Mutating a minibinder against a recombinase catalytic domain

The target was a resolvase/invertase-type recombinase catalytic domain-containing protein from Oscillospiraceae.

Target sequence: MMNRQSNKITALYCRVGGSCGDMDGLIRRNQMERLAGYAAGHGLQNSEFFCDWGIPGSTPERPEYQRMLREIEAGNVSDLIVVSINRLWREWEAGYEFFCSVLPNHDVTLHILQENSISTPQDLKDAAARYEELLALFQLESQRGGRK

Starting minibinder sequence: LERILRKMIDTLNDMVKIFRGQGEPMAKNLVDMLLELGVVSSKEGEEMLNILVKAVREMEKELDKNAGYDDDDQ

The two are predicted to dock like this:
């Protein structure tokens, strides 16, 4: 079998925000092994690690996150796997566009090991629509304040 | 304002099913938006945030119970 028809990347994103001294190597290896094992167990091919060691999840200024984002925006990623959602973004405000626009608009399926959950692009689009509907209500209410 | 609060609670409950652990940051962001838009006063925003945080914590507690994390002192 020489078929490589799906050459999209399975992105394995790792992040640890601080240092645990001598434990850093084990913590990093543990996260990487869990992601790789998950990908293998689900038959996901073309795995590529994107690892930001010692960088907090509250900033977009993470080199490997930015490299991964470029691959997602180029349409090269089919699946994104993380141990937990806070590996990607610690704060909702900073992560909203990534979760509710970037991933679903580029057809990326999100896998979260801690939750044992898989969210398809449609699942993310539906969640984004619900959230945007709420924001639209906020704008309407703000306009009413001006009439009184 | 009760209609807005109910919609916020419903939306947060749906969102935490996907984005567990993001419920409280999400609630704070939503209340901050209402404050910036002038829809609520500072007192109203504080009261709304307290209600939203309680709702999110109860939802996350229900999700943890289905996962079996909070019943192990038996």
């Amino acid at each position: 079998m020489m078929n490589r028809q799906s050459n999209k990347i399975t992105a394995l994103y790792c992040r640890v925000g601080g240092s645990c001294g001598d434990m850093d190597g084990l913590i990093r290896r543990n996260q990487m092994e869990r992601l790789a094992g998950y990908a293998a167990g689900h038959g996901l091919q073309n795995s590529e690690f994107f690892c930001d060691w010692g960088i907090p999840g509250s900033t977009p200024e993470r080199p490997e996150y930015q490299r991964m984002l470029r691959e997602i925006e180029a349409g090269n990623v089919s699946d994104l796997i993380v141990v937990s959602i806070n590996r990607l973004w610690r704060e909702w405000e900073a992560g909203y566009e990534f979760f509710c626009s970037v991933l679903p608009n580029h057809d990326v399926t999100l896998h979260i090991l801690q939750e044992n959950s898989i969210s398809t692009p449609q699942d993310l689009k539906d969640a984004a629509a619900r959230y945007e509907e709420l924001l639209a209500l906020f704008q309407l209410e703000s306009q009413r304040g001006g009439r009184k | 304002l009760e209609r807005i609060l109910r919609k916020m609670i419903d939306t947060l409950n749906d969102m935490v099913k996907i984005f567990r652990g993001q419920g409280e940051p999400m609630a704070k962001n939503l209340v901050d938006m209402l404050l910036e838009l002038g829809v609520v006063s500072s007192k109203e925003g504080e009261e709304m945030l307290n209600i939203l945080v309680k709702a999110v914590r109860e939802m996350e507690k229900e999700l943890d119970k289905n996962a079996g994390y909070d019943d192990d002192d038996q």

All structures here were computer models of the target with its binder, and all binding outcomes were predictions drawn from them rather than measurements.

Trial 1. L34F scored far below the starting sequence, which remained the working design. Leu34, in the binder's second helix, had rested against the target's Phe138. With phenylalanine there, the model found no reliable placement for the binder, so the new contacts could not be read. Binder residues Ile4, Met8, Leu30, Met33 and Leu37 also gathered around Phe138, and there may have been no room for a rigid ring among them.

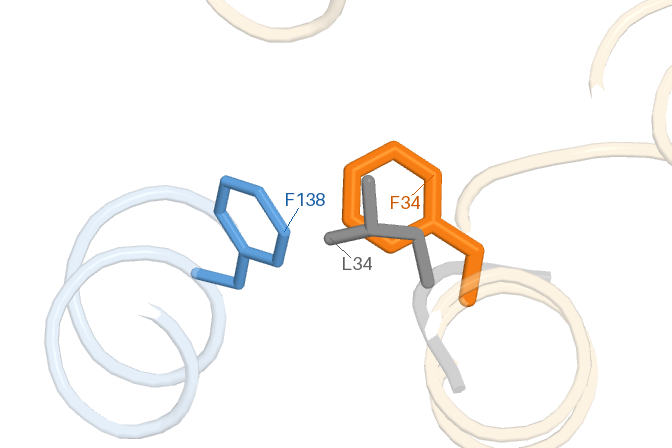
L34F beside target Phe138, with the old side chain in gray, the new one in orange and the target's residues in blue. Throughout, dashed lines are the polar contacts of just the one model drawn; the text goes by what most predictions agree on, which may be fewer bonds.

Trial 2. With V39H, the design was expected to be a weaker binder, and the mutation was dropped. Val39, in a binder loop, had lain against target Glu141 and Ser142. Histidine kept both contacts and added hydrogen bonds to the target backbone at Phe138 and Ser142. Elsewhere, binder Lys7 reached target Leu134 and binder Gln22 hydrogen-bonded to target Asn86, but binder Leu37 lost Ser142. The extra bonds apparently did not make up for replacing a compact, nonpolar side chain.

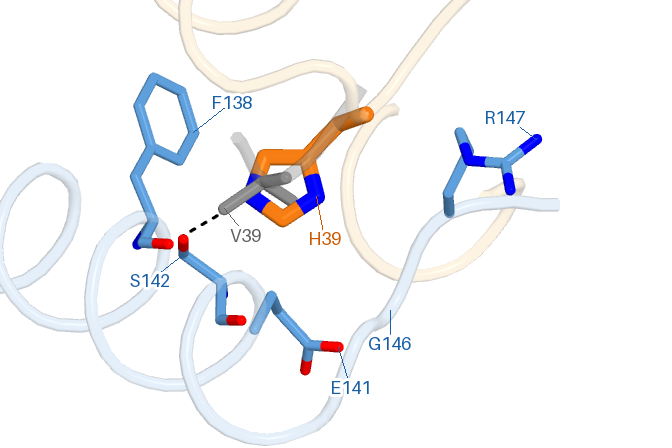
V39H with target Phe138, Glu141 and Ser142.

Trial 3. D10A scored about level with the working design and was not kept. Asp10, in the binder's first helix, had only grazed target Arg130, and alanine made no consistent contact with the target. Although the charges were complementary, this acid seemed to contribute little.

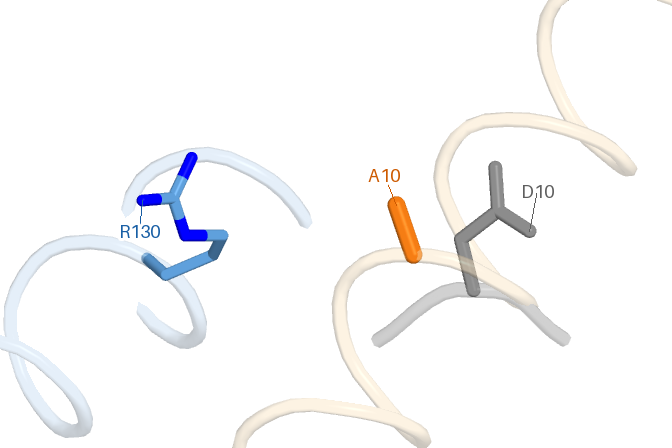
D10A near target Arg130.

Trial 4. K7R left predicted binding essentially unchanged, so lysine stayed. Both side chains leaned from the binder's first helix onto target Leu137. Each has a hydrocarbon stem ending in a positive charge, and either stem could probably cover the leucine.

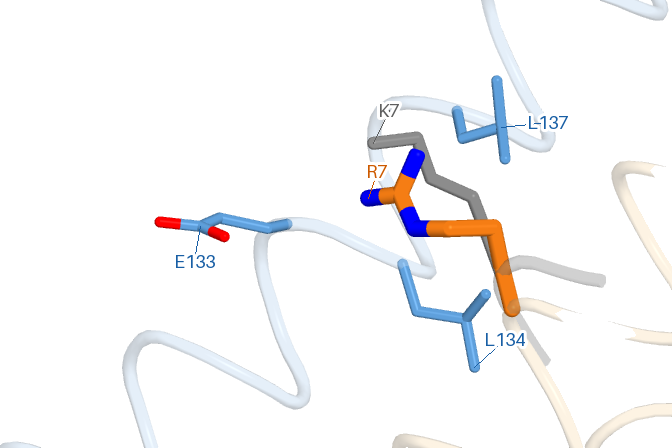
K7R with target Glu133, Leu134 and Leu137.

Trial 5. V39R scored below the working design and was set aside. In the binder loop, arginine touched target Glu141 and Ser142 just as valine had, but formed no salt bridge with the glutamate. The contacts alone did not explain the decline. Since histidine had also fared worse, the position may have preferred a small nonpolar residue to a larger polar one.

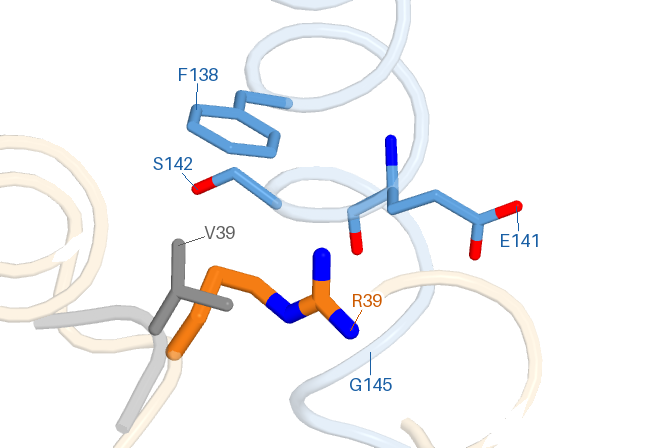
V39R with target Phe138, Glu141 and Ser142.

Trial 6. L37K was expected to bind about as well as the working design and was not adopted. Leu37, in the binder's second helix, had contacted target Phe138, Gln139 and Ser142. Lysine still lay against Phe138 and Ser142, hydrogen-bonded to Gln139, and used its backbone to bond to Ser142. Its stem plausibly stood in for leucine while its charged tip found polar company.

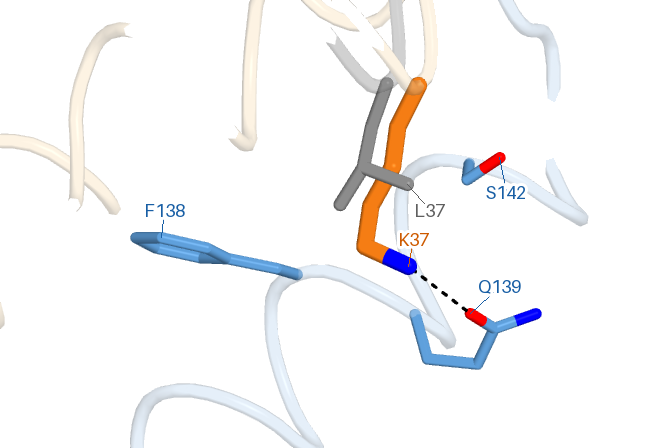
L37K with target Phe138, Gln139 and Ser142.

Trial 7. F19T fell far below the working design and was discarded. From the loop between the binder's first two helices, Phe19 had reached a hydrophobic cluster of target Ile85, Trp92, Phe99 and Leu124. The threonine variant gave no dependable model of the complex. A short, partly polar side chain probably could not fill the space the ring had occupied, which suggested that this residue was an anchor.

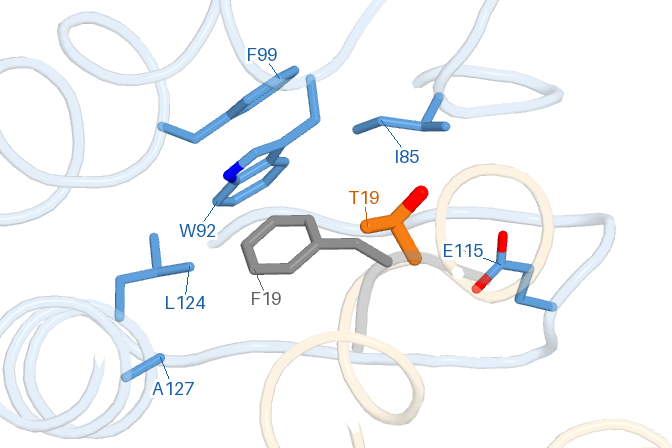
F19T with target Ile85, Trp92, Phe99 and Leu124.

Trial 8. D10S made no appreciable difference to predicted binding, and aspartate was retained. Serine, on the binder's first helix, formed a hydrogen bond to target Arg130, which Asp10 had hardly reached. Such a peripheral bond may be worth little when water can satisfy the same groups. Together with the alanine result, this marked position 10 as tolerant.

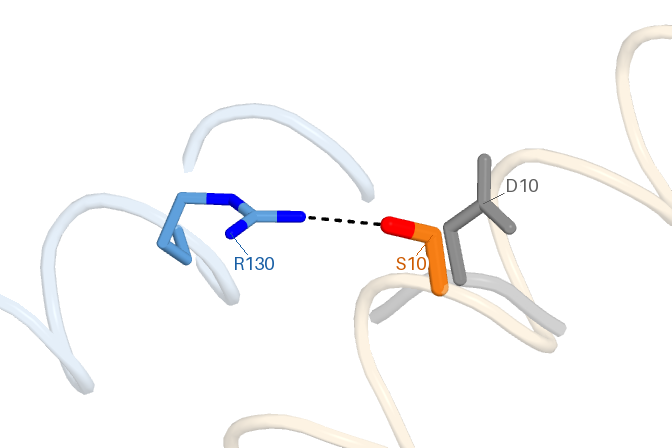
D10S near target Arg130.

Trial 9. P25G scored above the working design and took its place. Position 25, early in the binder's second helix, only brushed target Trp92 as either proline or glycine. The one new contact was a hydrogen bond from binder Gln22 to target Asn86, but that had also appeared in the lower-scoring V39H and was not a sufficient explanation. Removing proline's backbone constraint may have let this end of the helix settle more comfortably.

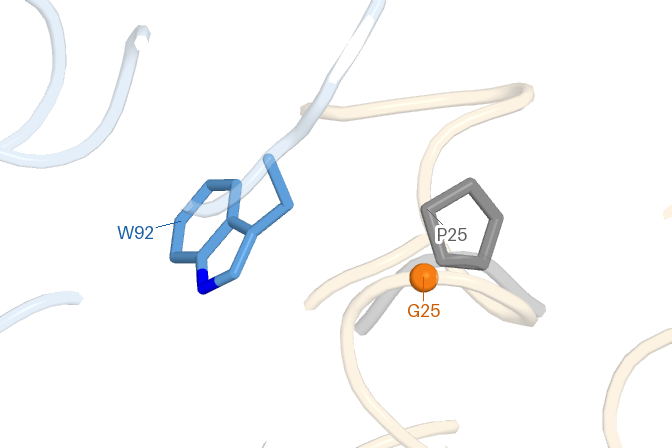
P25G beside target Trp92.

Trial 10. Adding F19Y gave a design expected to be a stronger binder, and the P25G and F19Y combination became the working design. In the binder loop, tyrosine preserved phenylalanine's contacts with target Ile85, Trp92 and Phe99 and added a hydrogen bond to the Phe99 backbone. It no longer touched target Leu124, which binder Ile18 now covered, and binder Met26 picked up contact with target Tyr131. Unlike threonine, tyrosine retained the ring, which probably both filled the site and held the hydroxyl within reach of a partner.

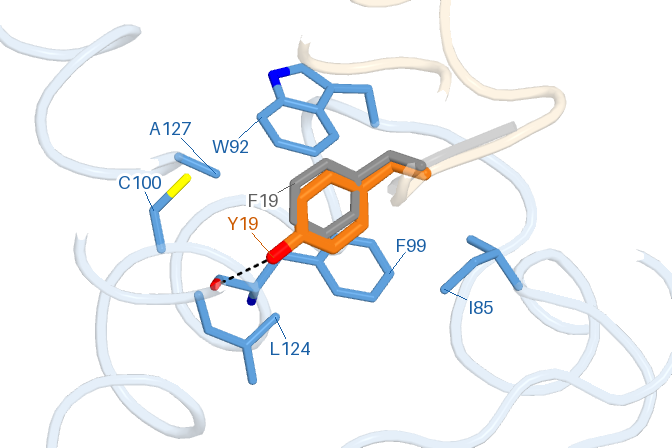
F19Y with target Ile85, Trp92, Phe99 and Leu124.

Trial 11. L37K, tried on the updated working design, scored about the same as it and was left out. Lysine in the binder's second helix again lay against target Phe138 and Ser142, and replaced leucine's packing on Gln139 with a hydrogen bond. Binder Met26 lost its contact with target Tyr131 at no evident cost. The position had now accepted lysine in both sequence backgrounds.

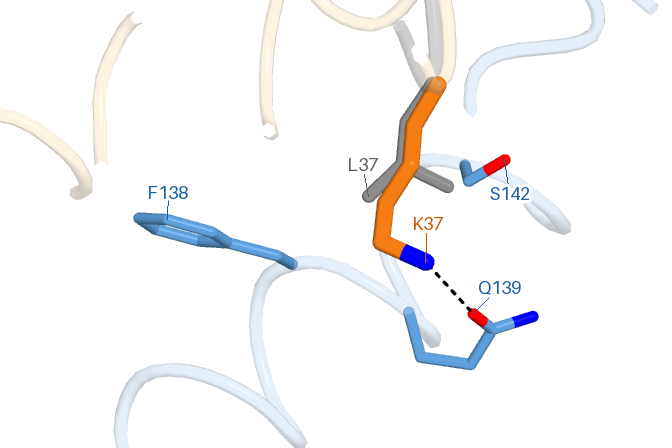
L37K with target Phe138, Gln139 and Ser142.

Trial 12. G25N was predicted to bind much like the working design, so glycine remained. Near the start of the binder's second helix, asparagine skimmed target Arg90, Glu91 and Trp92, where glycine had skimmed only Trp92. Their similar performance suggested that the earlier gain came from removing proline rather than from anything unique to glycine.

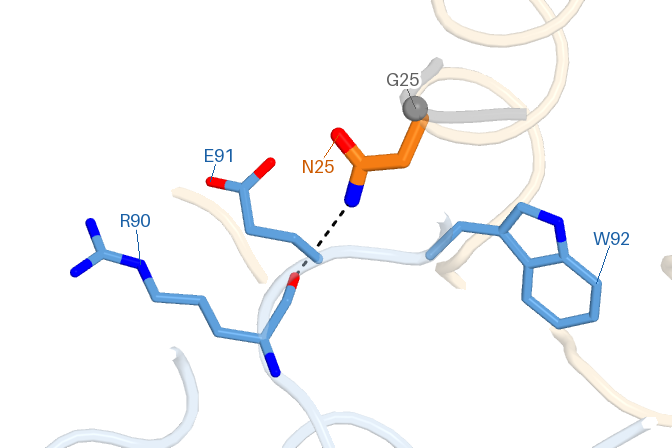
G25N with target Arg90, Glu91 and Trp92.

Trial 13. M15Q was expected to make a weaker binder and was not carried forward. Met15, in the binder's first helix, had nestled among target Trp92, Ala127 and Tyr131. Glutamine kept Tyr131 and hydrogen-bonded to the Ala127 backbone, but lost Trp92. The two side chains are similar in length, so the likely problem was putting a polar amide where methionine had bridged two aromatic rings.

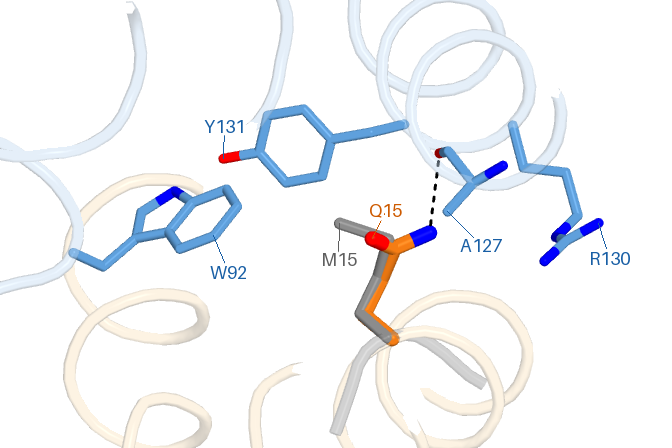
M15Q with target Trp92, Ala127 and Tyr131.

Trial 14. D70Y scored on a par with the working design, which stayed as it was. Asp70, in the binder's acidic tail, had made only a glancing contact with target Gln114, and tyrosine found no lasting partner. A large aromatic side chain seemed to offer nothing where it was not held against the target.

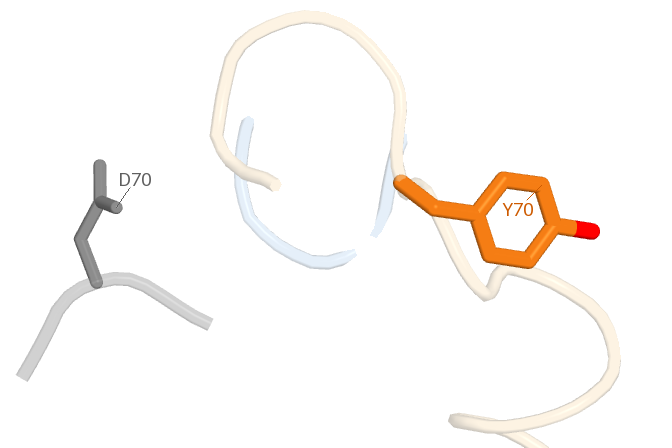
D70Y, with the old binder laid onto the new pose and no target residue close enough to be drawn.

Trial 15. With I18F, the design was expected to be a much weaker binder, and isoleucine was kept. Ile18, at the end of the binder's first helix, had touched target Leu124, while phenylalanine spread across Ser119, Leu124 and Ala127. Binder Ile4 gained target Phe138, and binder Lys7 gained target Leu134 and a salt bridge to Glu133. However, binder Tyr19 lost target Ile85 and Trp92, and binder Met15 lost target Ala127. The bulkier ring appeared to win contacts at the expense of more valuable neighbors.

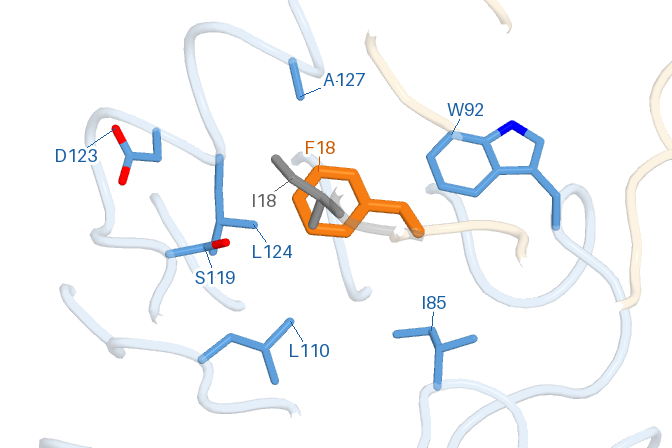
I18F with target Ile85, Trp92, Ser119, Leu124 and Ala127.

Trial 16. K7R, applied to the current working design, produced no clear change in predicted binding and was not retained. Arginine on the binder's first helix covered target Leu137 as lysine had. The contact between binder Met26 and target Tyr131 dropped out, again with no apparent penalty. The two basic residues looked interchangeable here.

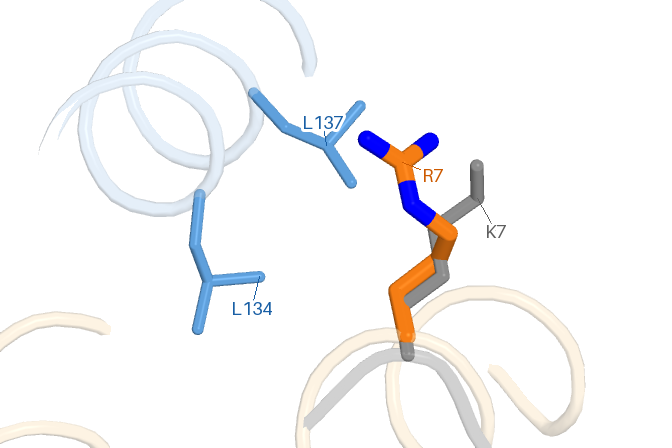
K7R with target Leu134 and Leu137.

Trial 17. K17D scored far below the working design and was rejected. Lys17, in the binder's first helix, had only just reached target Glu115. Aspartate placed a negative charge near that glutamate, and the binder shifted. Binder Tyr19 lost target Ile85 and Trp92 as well as its bond to the Phe99 backbone. Binder Ile18 moved onto target Trp92, and binder Gln22 onto target Arg90 and Glu91. Repulsion probably unseated the anchor, showing how a residue with little direct contact could still matter through its charge.

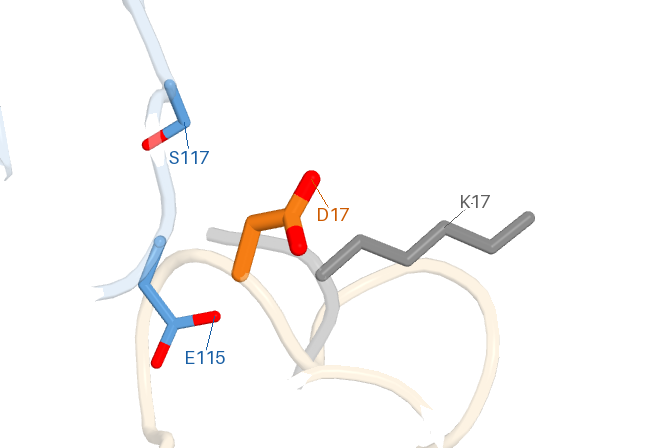
K17D with target Glu115 and Ser117.

Trial 18. M33W was expected to be neither a stronger nor a weaker binder, and methionine stayed. From the binder's second helix, tryptophan met the same target residues, Leu135 and Phe138. Binder Ile4 also gained target Phe138, and binder Thr11 gained target Arg130, without a clear benefit. Position 33 seemed to have room for a large ring, in contrast to neighboring position 34.

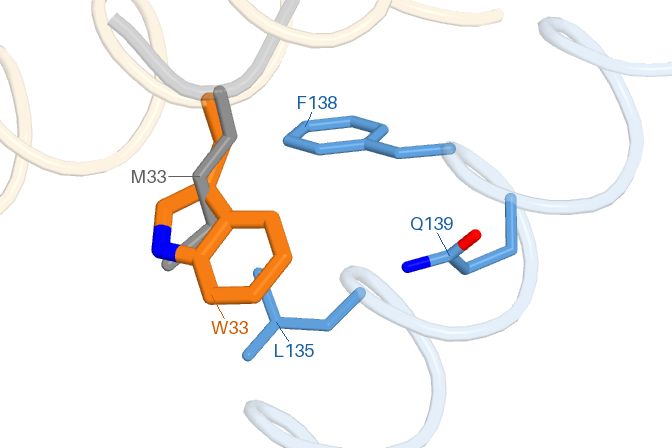
M33W with target Leu135, Phe138 and Gln139.

Trial 19. M8E scored far below the working design and was not taken forward. Met8, in the binder's first helix, had covered target Leu134 and Phe138. Glutamate touched both, along with Leu137, but brought its charge close to target Glu141. The binder moved, with its Ile4 losing target Glu141 and its Ile18 losing target Leu124. Placing an acid on a hydrophobic surface beside another acid likely incurred both a desolvation cost and repulsion.

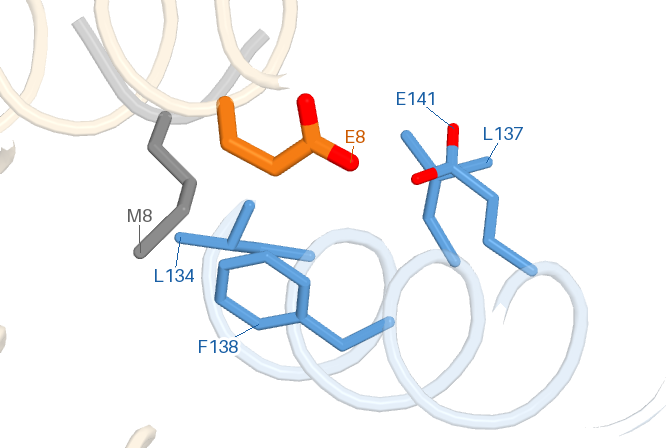
M8E with target Leu134, Leu137, Phe138 and Glu141.

The best design overall carried P25G and F19Y. It scored far above the starting sequence, and its interface was modeled with confidence.

Final minibinder sequence: LERILRKMIDTLNDMVKIYRGQGEGMAKNLVDMLLELGVVSSKEGEEMLNILVKAVREMEKELDKNAGYDDDDQ

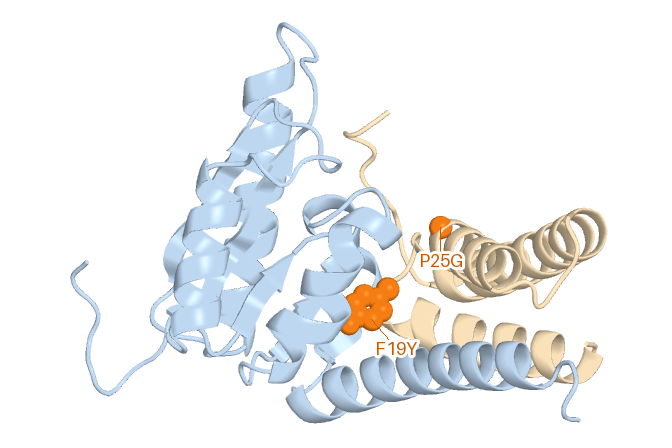
The final complex, with the target in pale blue, the binder in pale orange and the side chains that differ from the start as orange spheres.

The predictions favored an aromatic anchor at binder position 19, set among target Ile85, Trp92 and Phe99. Tyrosine did best of the residues tried, probably because it also bonded to the target backbone. Nearby, the models preferred methionine to glutamine at 15, isoleucine to phenylalanine at 18, and glycine or asparagine to proline at 25.

They also favored nonpolar cover for the target helix bearing Tyr131, Leu134 and Phe138. Binder Met8 and Leu34 were sensitive to the substitutions tried, as was the compact Val39 beside target Glu141 and Ser142. Binder Met26 and Leu30 added to this cover but were never mutated. Also untested were the binder's salt bridges from Asp14 to target Arg130 and Arg20 to target Glu115, and its hydrogen bonds from Gln22 to the target backbone around Trp92 and Asn29 to target Tyr131. Binder positions 7, 10, 33, 37 and 70 tolerated the changes made without improving.

The features to avoid, according to the predictions, were acids at binder positions 8 and 17, near target Glu141 and Glu115, a small polar residue at 19, extra bulk at 18 or 34, and larger polar side chains at 39. Added contacts and hydrogen bonds did not reliably help, and the models favored them only when the existing hydrophobic packing stayed seated.